Changing a minibinder against a Clostridia phosphohydrolase

Target, a phosphohydrolase from Clostridia (possibly one domain of it): MNKELTREMIKYLNGDVKRINHMLKVRAFSEIIADGEKTDEKTKDVLLSAAAVHDIGIHICEKKYGSTAGCYQEKEGPDEARKLMTSLGFPKDDIERVCFLVAHHHTYTDDMSPDYRILIEADFIVNAFEDSLNEKAVRAARKNIFRTETGKKLLDEMYLGKHCEE

Starting minibinder: GEITFIAKTNDLKEVGYALQKFFYTYFRFYIIDKKLGKDSLTATFTNKDYDVEAIARKLKGTNEIEVTVTITKAENQ

Backbone model:
Amino acid sequence: MNKELTREMIKYLNGDVKRINHMLKVRAFSEIIADGEKTDEKTKDVLLSAAAVHDIGIHICEKKYGSTAGCYQEKEGPDEARKLMTSLGFPKDDIERVCFLVAHHHTYTDDMSPDYRILIEADFIVNAFEDSLNEKAVRAARKNIFRTETGKKLLDEMYLGKHCEE
Amino acid sequence: GEITFIAKTNDLKEVGYALQKFFYTYFRFYIIDKKLGKDSLTATFTNKDYDVEAIARKLKGTNEIEVTVTITKAENQ
Repeated sequence: MNKELTREMIKYLNGDVKRINHMLKVRAFSEIIADGEKTDEKTKDVLLSAAAVHDIGIHICEKKYGSTAGCYQEKEGPDEARKLMTSLGFPKDDIERVCFLVAHHHTYTDDMSPDYRILIEADFIVNAFEDSLNEKAVRAARKNIFRTETGKKLLDEMYLGKHCEE
Repeated sequence: GEITFIAKTNDLKEVGYALQKFFYTYFRFYIIDKKLGKDSLTATFTNKDYDVEAIARKLKGTNEIEVTVTITKAENQ
């Protein structure tokens, strides 16, 4: 069902190609990290669904307010994700879990579950390029924020070169 | 620059979450370090232009937390 949700996200964003590509990249990195961490299939399915819609709140904020400034993405994003997932017949528990992840995907906590942790890491990997973070910032996030071995290896290979095995 | 303000709470974790939400929502800052202690929290954020260090400390004898935010220019490359 997460692939159906991905198709509905693309349809929903209706020509917002930058946002569509961002969501697809985060979903792809989420899958890579989940597989490398040997995440169980149920958790992976919820994670990939969350990745497909994690930034949907930005689109609504731009539509409602003309900018993302002062927008409650924490409320708007989950509300839109719920609508899409309900229309596709997702189980209620999966909908609520995805809504939680959408609401919190840019807030780091010490007790994050695997789906939450992987989503945050995948989102950072994509945003490090899209928002032009420098090497020192990526190295600090690798040391202090990233917890998965797969996520750290992706940062090493993509941003820090093959000599960054520390 | 430096700004100091008082949060009407003694919950360092909630202050940390609020800081993350605030800096991401309004400025697209990404957290790159967080250290939670018994009576203090330090969080470091960055974007392409700036680094931010936020230090939250419980005020002794109150239900308040003092937050100091320091912003410096990020190093390019």

Every structure and outcome here is a computer prediction, not a laboratory measurement.

1. How does Y24V + Y26I, in the binder's first helix, compare with the starting design, the first parent? Prediction: The two score about level, so the parent stays. Val24 rests against target His106 as tyrosine did, while Ile26 gives up target Gly70. Binder Thr25 now touches both, which may compensate.

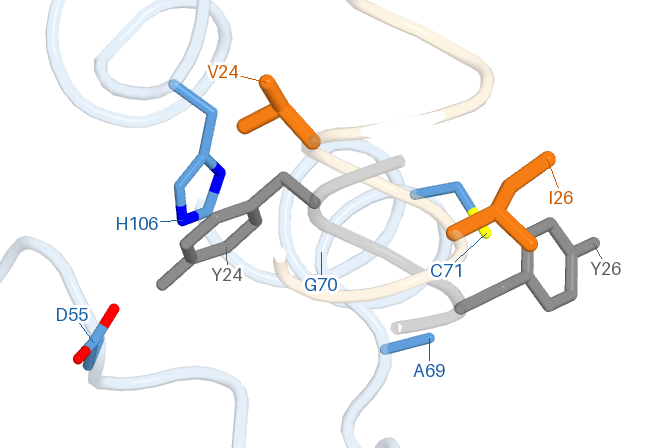
Y24V + Y26I near target Ala69, Gly70 and His106, with old side chains gray, new ones orange and target residues blue. Only one of the repeated predictions is pictured each time, with dashes for its possible hydrogen bonds; some don't hold up in repeat predictions, and the text doesn't count them.

2. What follows from K21G in that helix + R28Y in the next loop? Prediction: The mutant underperforms in silico. Lys21 loses its salt bridge to target Glu74, and Arg28 its bridge to target Asp131. Tyr28 hydrogen-bonds to target Thr68 instead, apparently too little in exchange, and glycine may also loosen the helix.

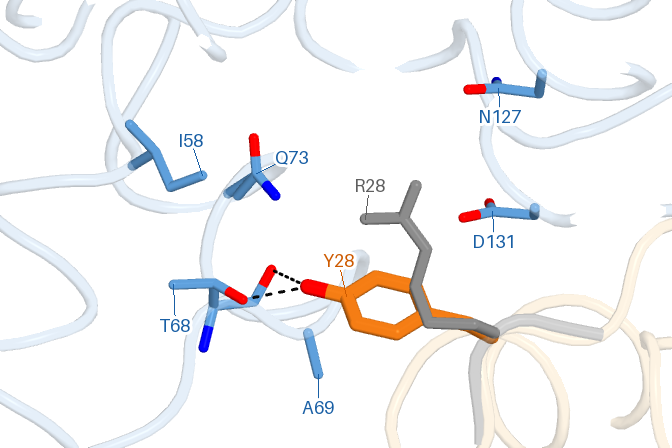
R28Y with target Thr68, Asn127 and Asp131.

3. What about Y17R in the first helix + K34Y in the second strand? Prediction: The mutant scores above the parent and replaces it. Arg17 keeps contact with target Thr107 but not Thr109. Tyr34 lies against target Tyr108, where lysine had hydrogen-bonded to the backbone. Aromatic packing may suit this spot, though either change could be responsible.

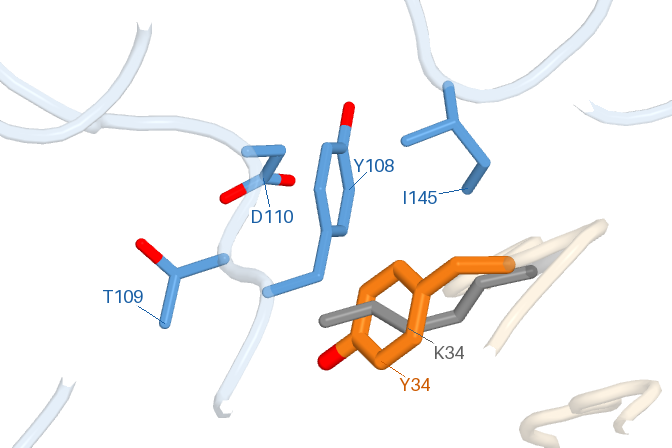
K34Y beside target Tyr108, Thr109 and Asp110.

4. How does K13E + Y34A fare? Prediction: The pair is expected to hurt. Ala34 still reaches target Tyr108, but offers far less surface than a ring. In the helix, Lys13 had grazed target Asp111, whereas Glu13 makes no lasting contact, perhaps because like charges repel.

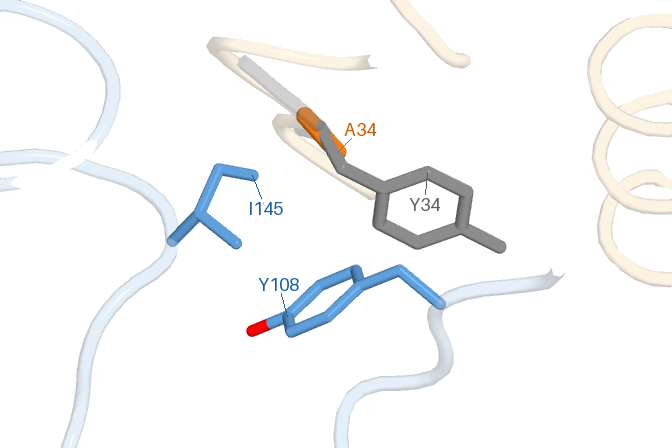
Y34A with target Tyr108 and Ile145.

5. Suppose tyrosine returns to the helix alongside a loop change, R17Y + N47H? Prediction: This scores below the parent. Tyr17 touches target His104 and Thr107, but lacks arginine's charge. His47 loses a faint contact with target Leu133. Binder Lys48 also leaves target Ser132, and binder Glu75 loses its salt bridge to target Lys136, so the cost may lie at either site.

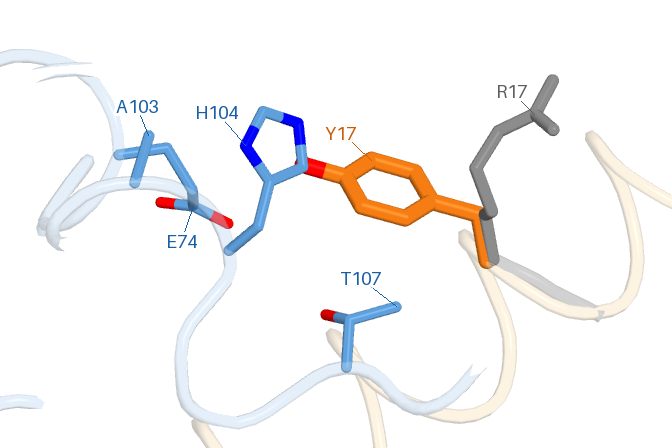
R17Y among target Glu74, His104 and Thr107.

6. What does Y34V + E75Y do? Prediction: It underperforms in silico. Val34 only brushes target Tyr108, and binder Ile31 loses that ring too. Near the binder's tail, Tyr75 keeps a backbone hydrogen bond to target Asn134 but cannot pair with target Lys136 as glutamate did. Both losses plausibly matter.

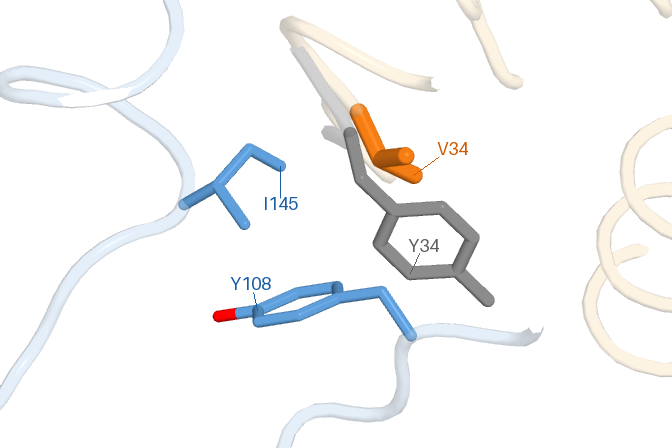
Y34V near target Tyr108 and Ile145.

7. Where does I32R + L36F, both in the second strand, land? Prediction: Far below the parent. Ile32 covered target Ala137, Ala140 and Ala141. Arg32 retains Ala140 and the backbone hydrogen bond to target Asn144, but brings positive charge close to target Lys136. Phe36, like leucine, scarcely meets target Asp110, so a charge on the nonpolar patch is the likelier cause.

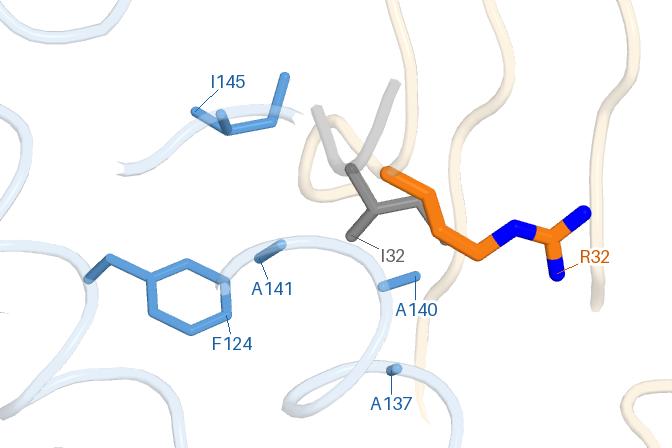
I32R facing target Ala137, Ala140 and Ala141.

8. What is the effect of Q20L + Y34F? Prediction: These changes are expected to hurt. In the helix, Gln20 touched target Thr107 and Tyr108 and hydrogen-bonded to the latter's backbone. Leu20 keeps only Thr107. Phe34 still lies against Tyr108, which points toward the lost amide, though tyrosine's hydroxyl could also count.

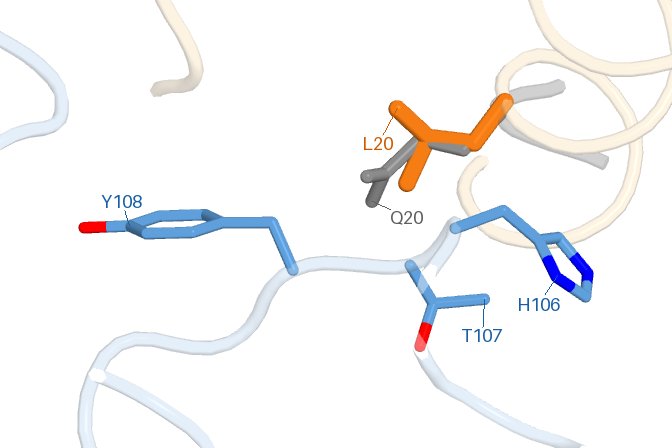
Q20L beside target Thr107 and Tyr108.

9. How does G16A in the helix + I31F in the second strand compare? Prediction: The mutant scores below the parent. Neither residue at binder position 16 holds a target contact. Phe31 meets target Tyr108 and Ile145 as isoleucine did, but neighboring Ile32 loses target Ala137 and Ala141. The bulkier ring may displace the strand.

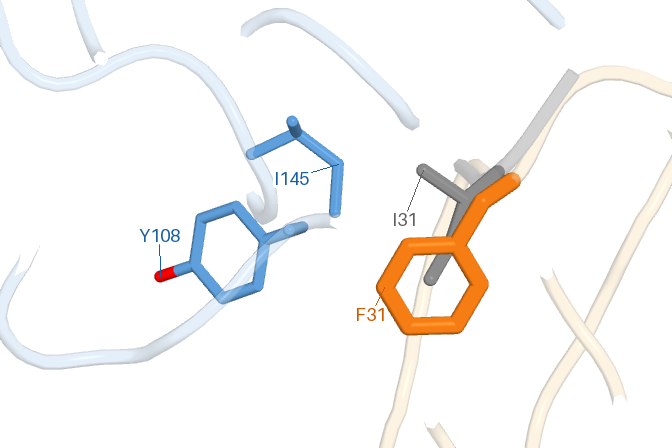
I31F with target Tyr108 and Ile145.

10. What happens with R28Y + D33T? Prediction: The result is in silico underperformance. Arg28, only lightly touching target Ile58 and Asp131 in this parent, gives way to a tyrosine that again hydrogen-bonds to target Thr68. Thr33 sits against target Asn144 as aspartate did. These contacts do not explain the drop.

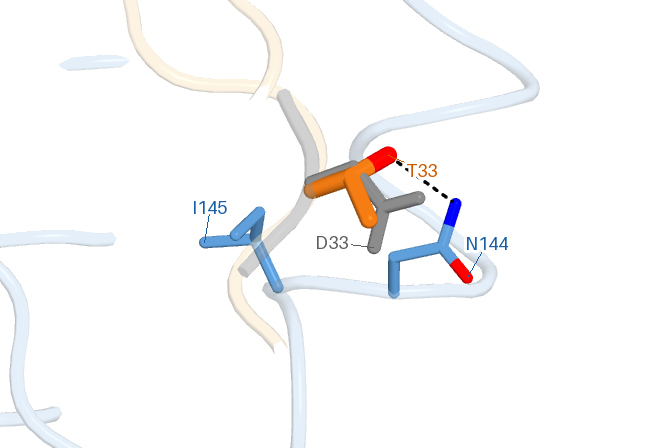
D33T near target Asn144 and Ile145.

11. And Y30L + I31L, neighbors in the second strand? Prediction: No appreciable difference is expected, and the parent stays. Leu30 gives up tyrosine's hydrogen bond to target Asp131, keeps target Asn127 and Leu133, and adds target Phe124. Nonpolar packing may offset the lost bond. Leu31 preserves the contacts with target Tyr108 and Ile145.

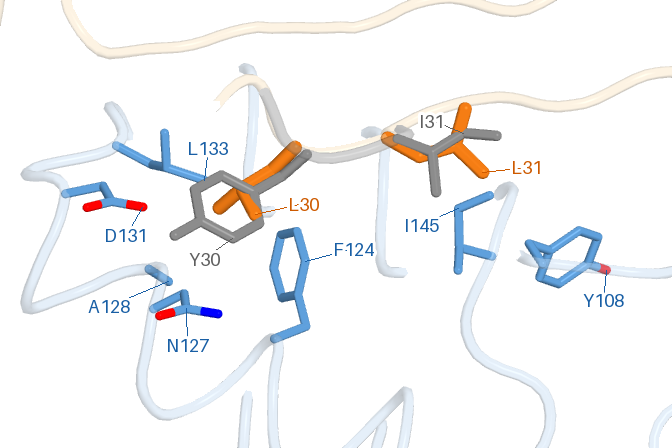
Y30L + I31L among target Tyr108, Phe124, Asp131, Leu133 and Ile145.

12. How does K21V + Y30H perform? Prediction: It outperforms in silico and becomes the parent. His30 keeps tyrosine's contacts, including the hydrogen bond to target Asp131, and also reaches target Phe124. Val21 touches target Glu74 more lightly than lysine did. Meanwhile binder Arg17 gains hydrogen bonds to target His104 and the Ala103 backbone, and binder Lys13 pairs with target Asp110. Credit cannot be divided between the changes.

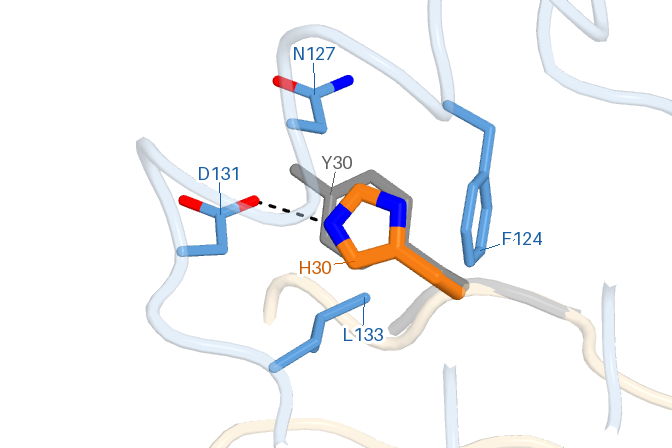
Y30H with target Phe124, Asn127, Asp131 and Leu133.

13. What comes of Q20S + Y34L? Prediction: The pair is expected to hurt badly. Ser20 loses both packing and the backbone hydrogen bond at target Tyr108, probably because it is too short. Leu34 keeps Tyr108 but drops target Thr109 and Asp110, which Tyr34 covers in this parent. Two holds on one target loop are reduced together.

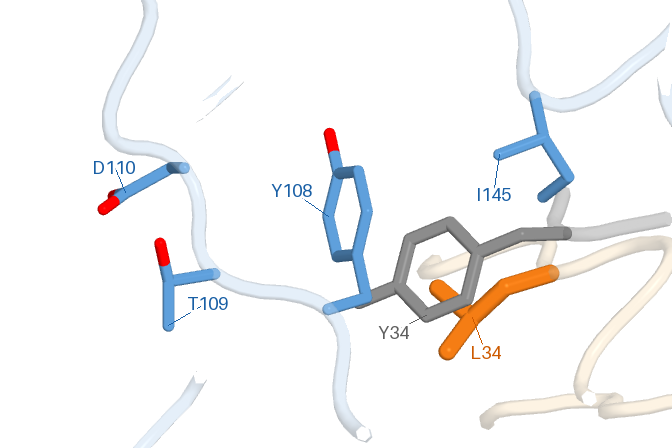
Y34L beside target Tyr108, Thr109 and Asp110.

14. How does Y26E + R28M rank? Prediction: It scores below the parent. Arg28 here hydrogen-bonds to target Asn127 and forms a salt bridge with target Asp131, and neutral methionine does neither. Glu26 only skims target Ala69, where tyrosine had packed. The shift toward negative charge probably suits this acidic neighborhood poorly.

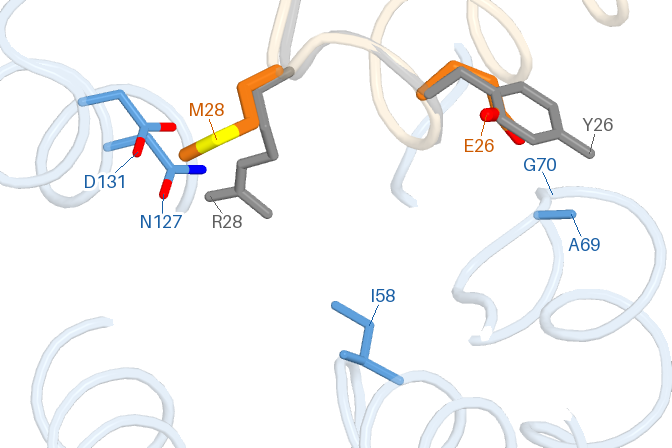
Y26E + R28M near target Ala69, Asn127 and Asp131.

15. What does L36R + E75G bring? Prediction: The mutant scores roughly even with the parent, which is retained. Arg36 gains a salt bridge to target Asp110, but binder Lys13 loses its own, suggesting a simple exchange of partners. Glu75 has only faint contact with target Asn134 and Lys136 in this parent, so glycine removes little.

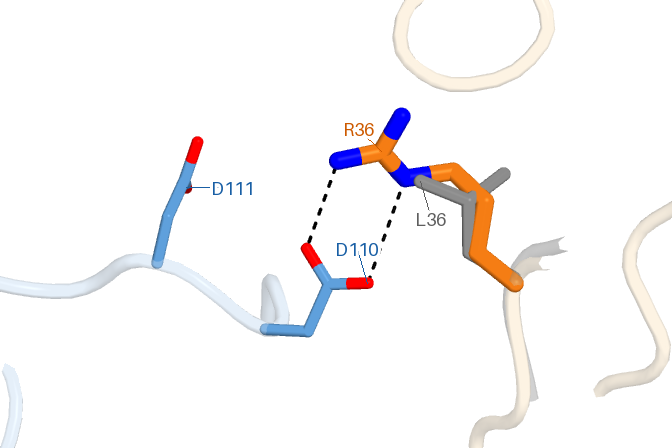
L36R with target Asp110 and Asp111.

16. What about Y26N at the helix end + K48R in a loop? Prediction: The mutant outperforms in silico and is carried forward. Asn26 replaces tyrosine's packing against target Ala69 with a hydrogen bond to the target Gly70 backbone. Arg48 rests on target Ser132 as lysine did. The new bond is a plausible reason, although neither change is tested alone.

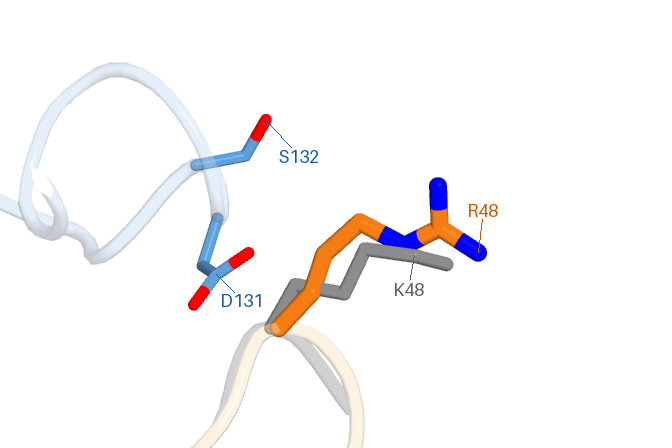
K48R near target Asp131 and Ser132.

The best design combines Y17R + K21V + Y26N + Y30H + K34Y + K48R and scores far above the start, with a confidently predicted interface: GEITFIAKTNDLKEVGRALQVFFYTNFRFHIIDYKLGKDSLTATFTNRDYDVEAIARKLKGTNEIEVTVTITKAENQ

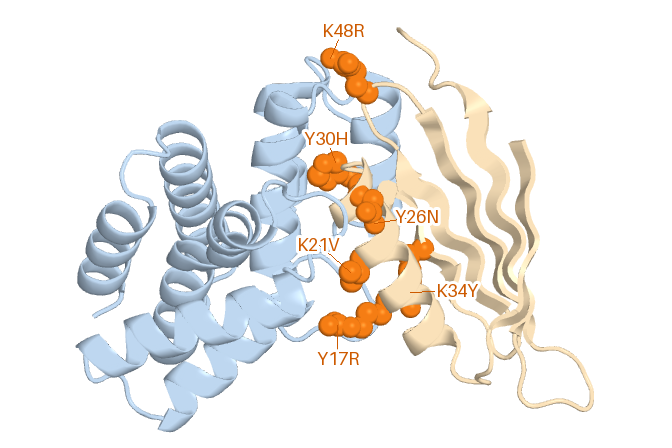
The final complex, target pale blue and binder pale orange, with side chains that differ from the start as orange spheres.

What the predictions favor is inferred from paired changes throughout. In the binder's second strand, they favor aliphatic Ile32 on the target's alanine patch, isoleucine or leucine at 31 against target Tyr108 and Ile145, and Tyr34 along the Tyr108 loop. His30 combines packing near target Phe124 with a hydrogen bond to target Asp131.

In and just after the binder's helix, they favor amides that reach target backbone: Gln20 to Tyr108 and Asn26 to Gly70. Positive side chains suit the target's acids, with Lys13 at Asp110 and Asp111, Arg17 at Glu74, and Arg28 at Asp131. Binder positions 24 and 36 look more permissive.

The predictions argue most against positive charge at binder position 32 and against shrinking Gln20 and Tyr34 together. They also disfavor a bulky ring at 31, negative charge at 13, and replacing Arg17, Arg28 or Tyr34.